Student: What surface does the binder cover on this target, a DNA binding HTH domain-containing protein from Sorangium cellulosum?

The target sequence is: MGGMGETSPGRAPPPPPPSSDRRVETSLDAHKASERERILVALSSCNWNRVKAAQVVGLPRRTFYRRLKEYGIQ

The starting minibinder is: MNLENFSAELLEDAEEIFSMIADQYGVPSEVARRMRRTFYSLTEDQSEDIQERVLDAILAEEDEVMSAFKNGGYDAMDAVMAEIAEAVINQ

Tutor: A mostly helical patch near the target's C-terminus: Asn49, Arg50, Val51, Arg61, Arg62, Tyr65, Arg66, Leu68 and Lys69. Every structure and outcome here is computed, not measured. Each step mutates the template, meaning the best binder so far, and is compared with it.

Student: Which binds more strongly, Glu52Lys + Leu55Ala + Asp56Asn or the template?

Tutor: The template, by prediction. These helix 3 mutations remove two negative charges, add a positive one and shrink a hydrophobic side chain, which might suit a basic patch poorly. But neither binder has a reliable placement on the target, so that is conjecture.

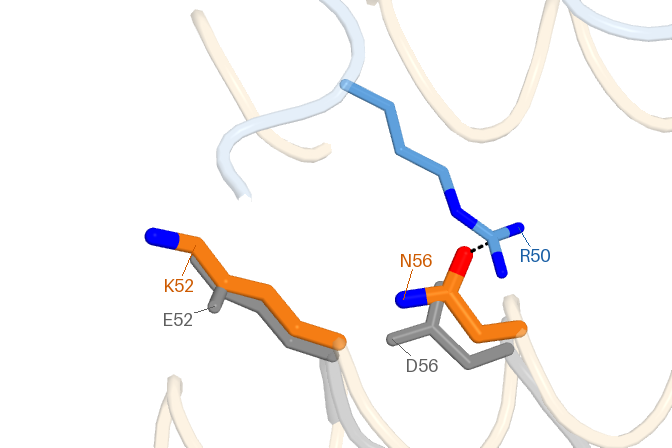
Asp56Asn and Glu52Lys with target Arg50, the old binder laid onto the new pose; old side chains are gray, new ones orange and target residues blue. Each close-up shows one of several predicted models, with close polar atoms joined by dashes; the discussion ignores those that don't recur across predictions.

Student: Is Glu16Tyr + Tyr25His + Asp56Ser a good idea for binding?

Tutor: No, predicted binding drops. Helix 1 trades an acid for an aromatic ring and a tyrosine for histidine, while helix 3 loses an acid. The pose stays uncertain, leaving no contacts to interpret.

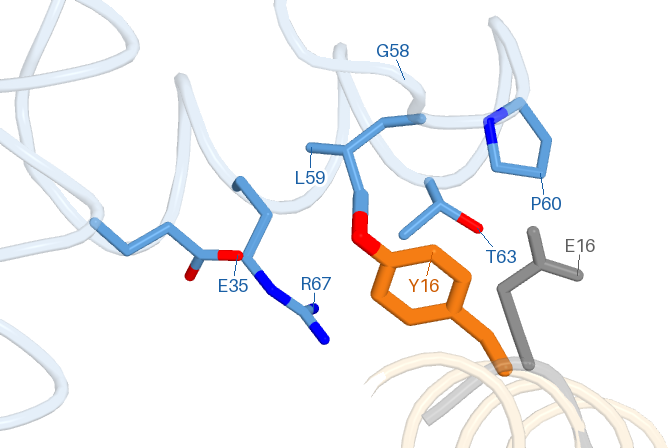
Glu16Tyr with target Glu35, Leu59, Pro60, Thr63 and Arg67, the old binder laid onto the new pose.

Student: If I order Gln24Asn, should I expect better or worse binding?

Tutor: Worse, as modelled. This helix 1 side chain keeps its amide but shortens by one carbon. Neither version docks convincingly, so the cause is unclear.

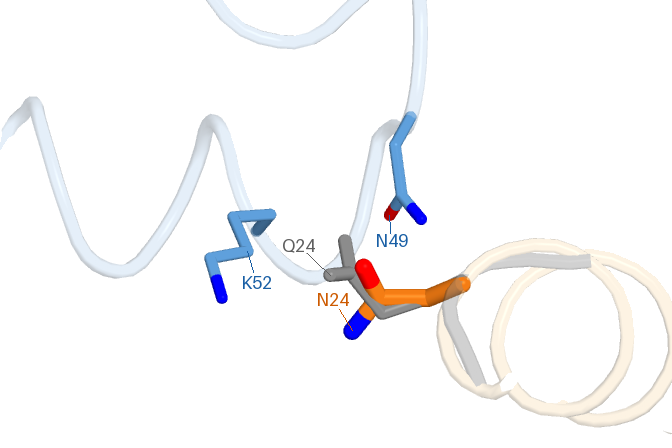
Gln24Asn with target Asn49 and Lys52, the old binder laid onto the new pose.

Student: Which way does binding move with Glu9Arg + Glu16Gln + Leu59Phe?

Tutor: Downward, in the prediction. Helix 1 becomes more positive and helix 3 gains a ring. Repulsion from the target's arginines is plausible, but there is no dependable pose to support it.

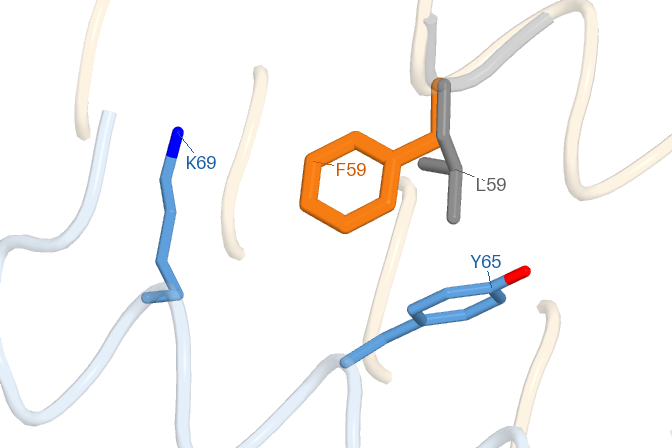
Leu59Phe with target Tyr65 and Lys69, the old binder laid onto the new pose.

Student: Does Ala60Arg + Glu62Thr reduce affinity?

Tutor: Yes, computed affinity falls. Helix 3 gains a positive charge and loses a negative one, again without settling onto the target.

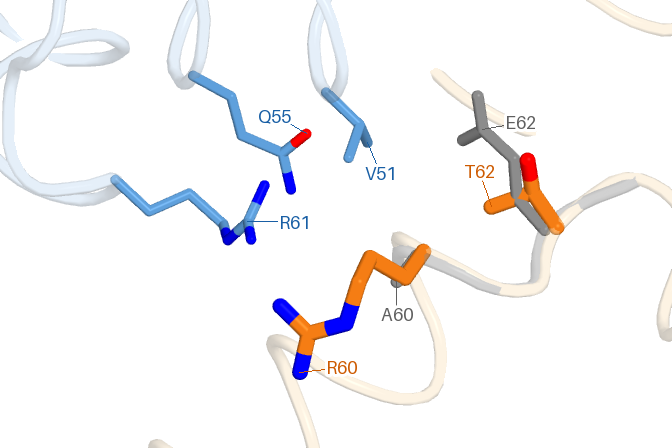
Glu62Thr and Ala60Arg with target Val51, Gln55 and Arg61, the old binder laid onto the new pose.

Student: Asp56Gln: better, worse or a tie?

Tutor: Worse, by prediction. A helix 3 acid becomes a longer, neutral amide, and the placement remains unresolved. Every step so far has removed negative charge except Gln24Asn, but contacts cannot confirm a connection.

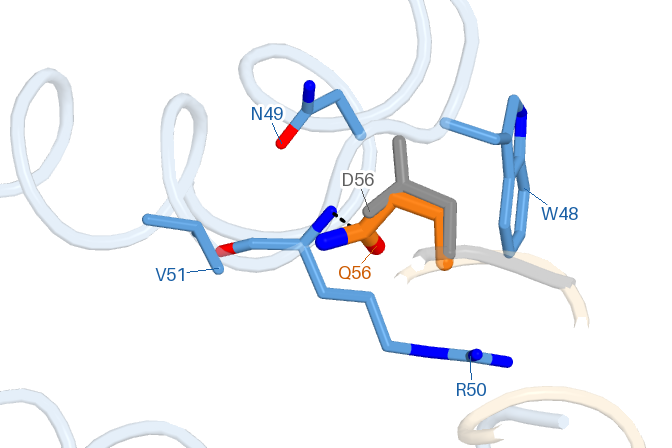
Asp56Gln with target Trp48, Asn49, Arg50 and Val51, the old binder laid onto the new pose.

Student: How does Ala14Val + Glu16Met + Ala60Asn rank against the template?

Tutor: The variant is predicted to bind more strongly, and a well-defined pose appears. Binder Met16, in helix 1, rests against target Arg66 and Lys69, whose long carbon stems can suit a flexible hydrophobic side chain. Binder Val14 makes no lasting contact, and Asn60 in helix 3 only grazes target Arg61. Met16 is a tempting explanation, but the three mutations are not separated. All enter the template.

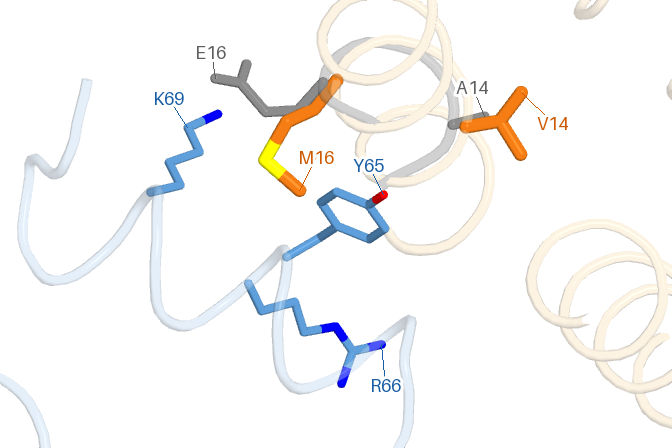
Glu16Met and Ala14Val with target Tyr65, Arg66 and Lys69.

Student: Would Glu9Val help or hurt?

Tutor: Neither, really; predicted binding holds steady. Binder Glu9, in helix 1, lies against target Arg66 and forms a salt bridge with it, whereas valine just brushes target Arg62 and Arg66. That bridge seems dispensable. The template keeps Glu9.

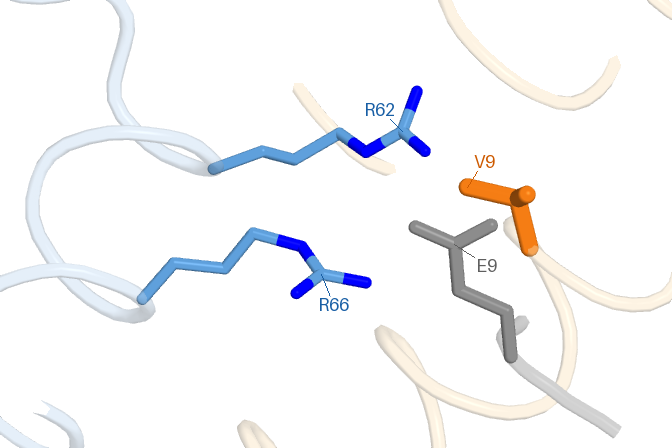
Glu9Val with target Arg62 and Arg66.

Student: Is Ile17Val + Asn60Val likely to be a better or worse binder to order?

Tutor: Worse, according to the prediction, and the pose becomes uncertain again. Binder Ile17, in helix 1, sits against target Arg62 and Tyr65, so losing a carbon could loosen that fit. However, binder Asn60 also loses its amide beside target Arg61, and either mutation could be responsible.

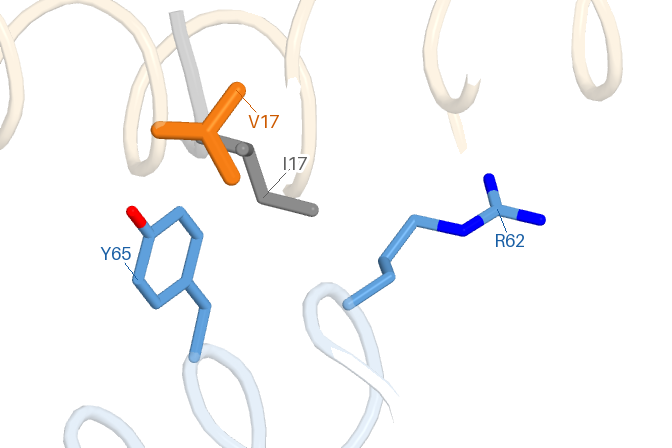
Ile17Val with target Arg62 and Tyr65.

Student: In which direction does Glu52Leu shift binding?

Tutor: Neither way, as computed. In helix 3, a salt bridge to target Arg62 gives way to leucine packing against that arginine. Binder Leu59 gains contact with target Tyr65, and binder Asn60 a hydrogen bond to target Arg61. Meanwhile binder Asp13 stops packing against target Arg66, and binder Glu62 loses its bridge to target Arg61. The exchanges may cancel, and Glu52 stays.

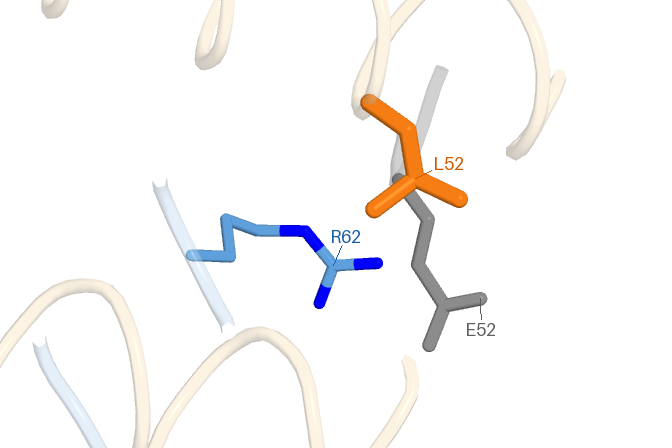
Glu52Leu with target Arg62.

Student: Does Gln24Asn lower the affinity of the current template?

Tutor: No, predicted affinity rises, so Asn24 is kept. Glutamine hydrogen-bonds to target Arg50, including its backbone. Asparagine gives up the backbone bond but still hydrogen-bonds to Arg50 and now packs against it, perhaps a snugger fit. Elsewhere, binder Asn60 gains a hydrogen bond to target Arg61, while binder Asp13's packing on target Arg66 and binder Glu62's bridge to target Arg61 lapse. This same mutation fared worse in the starting binder, so its value depends on the surrounding sequence.

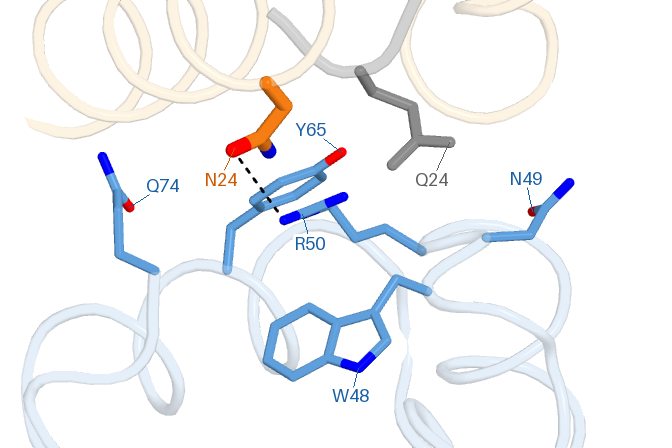
Gln24Asn with target Trp48, Asn49, Arg50, Tyr65 and Gln74.

Student: Would you tag Met20Gln better, worse or tie?

Tutor: Worse, as predicted. Binder Met20, in helix 1, touches both target Tyr65 and Leu68, while glutamine keeps only Tyr65. A polar amide probably suits this hydrophobic spot less well. New packing by binder Asp13 on target Arg66 and binder Met16 on target Tyr65 evidently does not compensate.

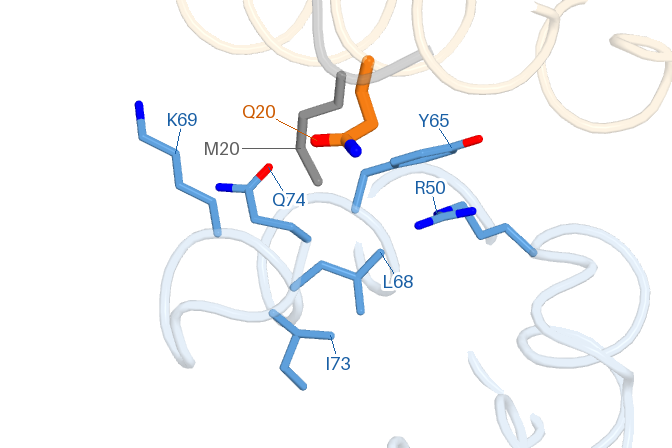
Met20Gln with target Arg50, Tyr65, Leu68, Lys69, Ile73 and Gln74.

Student: Which is stronger, Leu55Phe + Asp63Glu or the template?

Tutor: The variant, in the prediction, and both helix 3 mutations carry forward. Binder Phe55 lies against target Arg62 as leucine did, but offers an aromatic face, often a good partner for arginine. Binder Asp63 scarcely reaches target Asn49, whereas the longer glutamate packs against target Val51. Binder Glu62 also regains its bridge to target Arg61, as binder Asn60 loses its hydrogen bond there. Either mutation, or both, could supply the gain.

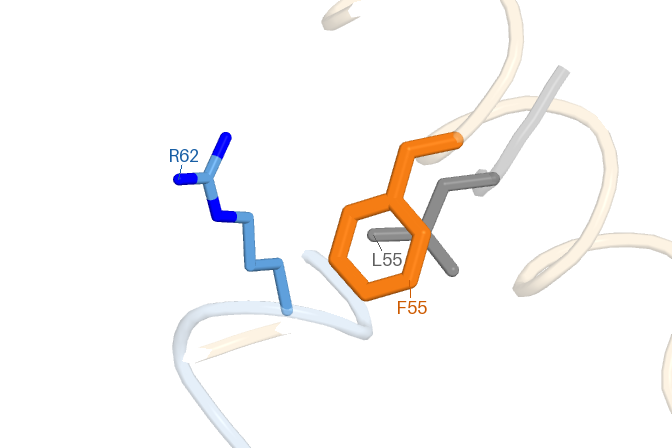
Leu55Phe with target Arg62.

Student: Is Ile21Phe a good or bad idea for binding?

Tutor: Bad; modelled binding drops. Both side chains contact target Tyr65 from helix 1, but with phenylalanine, binder Asn24 loses its hydrogen bond to target Arg50 and binder Glu63 leaves target Val51. The bulkier ring may nudge these neighbouring contacts apart.

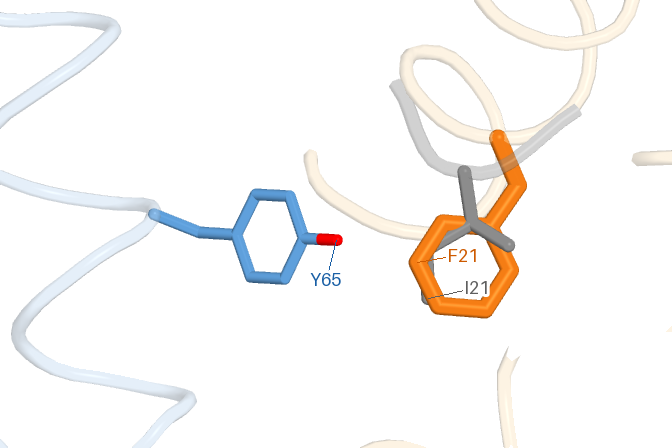
Ile21Phe with target Tyr65.

Student: Before ordering Asn24Gln + Glu52Asp + Glu63Asp, should I expect it to bind better or worse?

Tutor: Expect worse. Binder Gln24 still hydrogen-bonds to and packs against target Arg50, and binder Asp52 still bridges to target Arg62. The visible loss is at binder position 63, where aspartate no longer holds target Val51. Reach may matter there, but this step also reverses the favorable Gln24Asn, so the blame cannot be assigned.

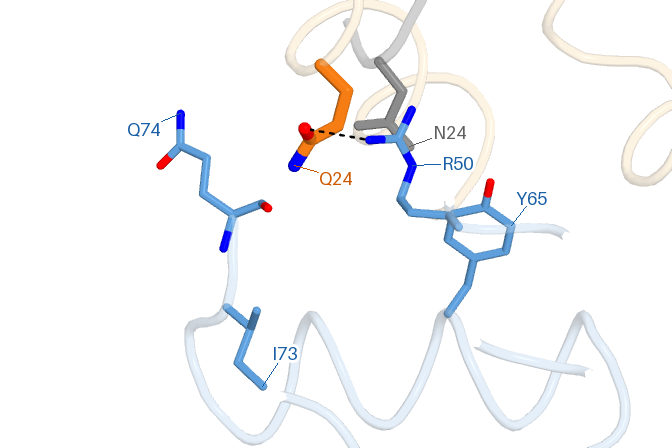
Asn24Gln with target Arg50, Tyr65, Ile73 and Gln74.

Student: What direction does binding take with Phe6Tyr + Pro28Ser?

Tutor: Upward, as computed, and both join the template. These binder loop positions become more polar, but neither makes persistent contact with the target before or after. The contacts do not explain the gain.

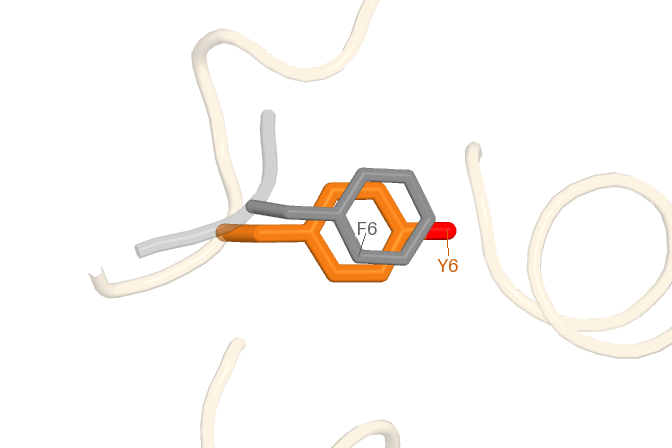
Phe6Tyr, with no target residue close enough to be drawn.

Student: Does Asp13Glu + Ile21Val + Asn60Leu reduce affinity?

Tutor: Yes, predicted affinity falls sharply, and there is no longer a trustworthy pose. In the template, binder Asp13 in helix 1 packs against target Arg62 and forms salt bridges with both it and Arg66. Binder Ile21 contacts target Tyr65, and binder Asn60 skims target Arg61. A longer acid could misalign the bridges, valine could leave a gap, and leucine removes a polar group, but these effects cannot be separated.

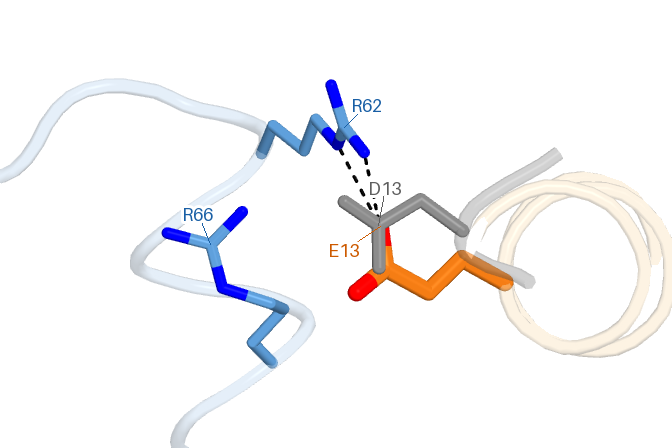
Asp13Glu with target Arg62 and Arg66.

Student: Which design comes out best overall?

Tutor: The template carrying Phe6Tyr + Ala14Val + Glu16Met + Gln24Asn + Pro28Ser + Leu55Phe + Ala60Asn + Asp63Glu. It is predicted to bind far better than the start, with a confidently placed interface.

Its sequence is: MNLENYSAELLEDVEMIFSMIADNYGVSSEVARRMRRTFYSLTEDQSEDIQERVFDAILNEEEEVMSAFKNGGYDAMDAVMAEIAEAVINQ

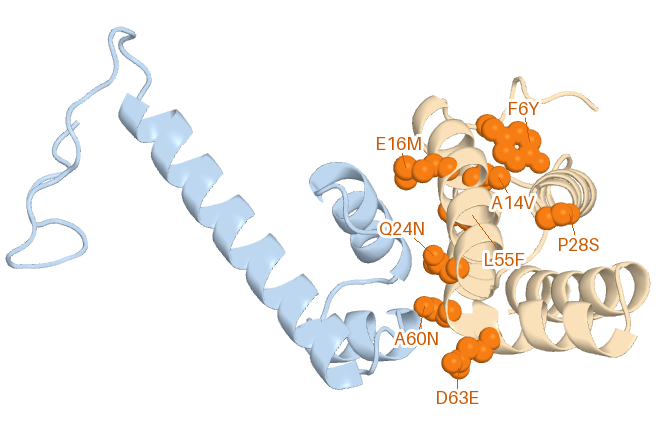
The whole final complex, with the target pale blue, the binder pale orange and side chains that differ from the start as orange spheres.

Student: So what does this target want from a binder?

Tutor: The predictions favor hydrophobic packing around the target's Tyr65, with acids meeting its arginines. On binder helix 1, Ile17, Met20 and Ile21 cover that tyrosine, with Met20 also reaching target Leu68. Binder Met16 lies along target Arg66 and Lys69, Asp13 bridges target Arg62 and Arg66, and the short amide of Asn24 meets target Arg50.

On binder helix 3, Phe55 and Leu59 pack against target Arg62, and Leu59 also packs against and makes a backbone hydrogen bond to target Arg61. Binder Glu62 bridges target Arg61, hydrogen-bonds to target Tyr65 and joins binder Glu63 against target Val51. The acids at binder positions 9 and 52 look negotiable, since valine and leucine, respectively, tie with them.

The predictions disfavor glutamine at binder position 20 and phenylalanine at 21. More tentatively, because these come only in combinations, they argue against shrinking binder Ile17, Ile21 or Glu63, lengthening Asp13, making Asn60 hydrophobic, or adding positive charge.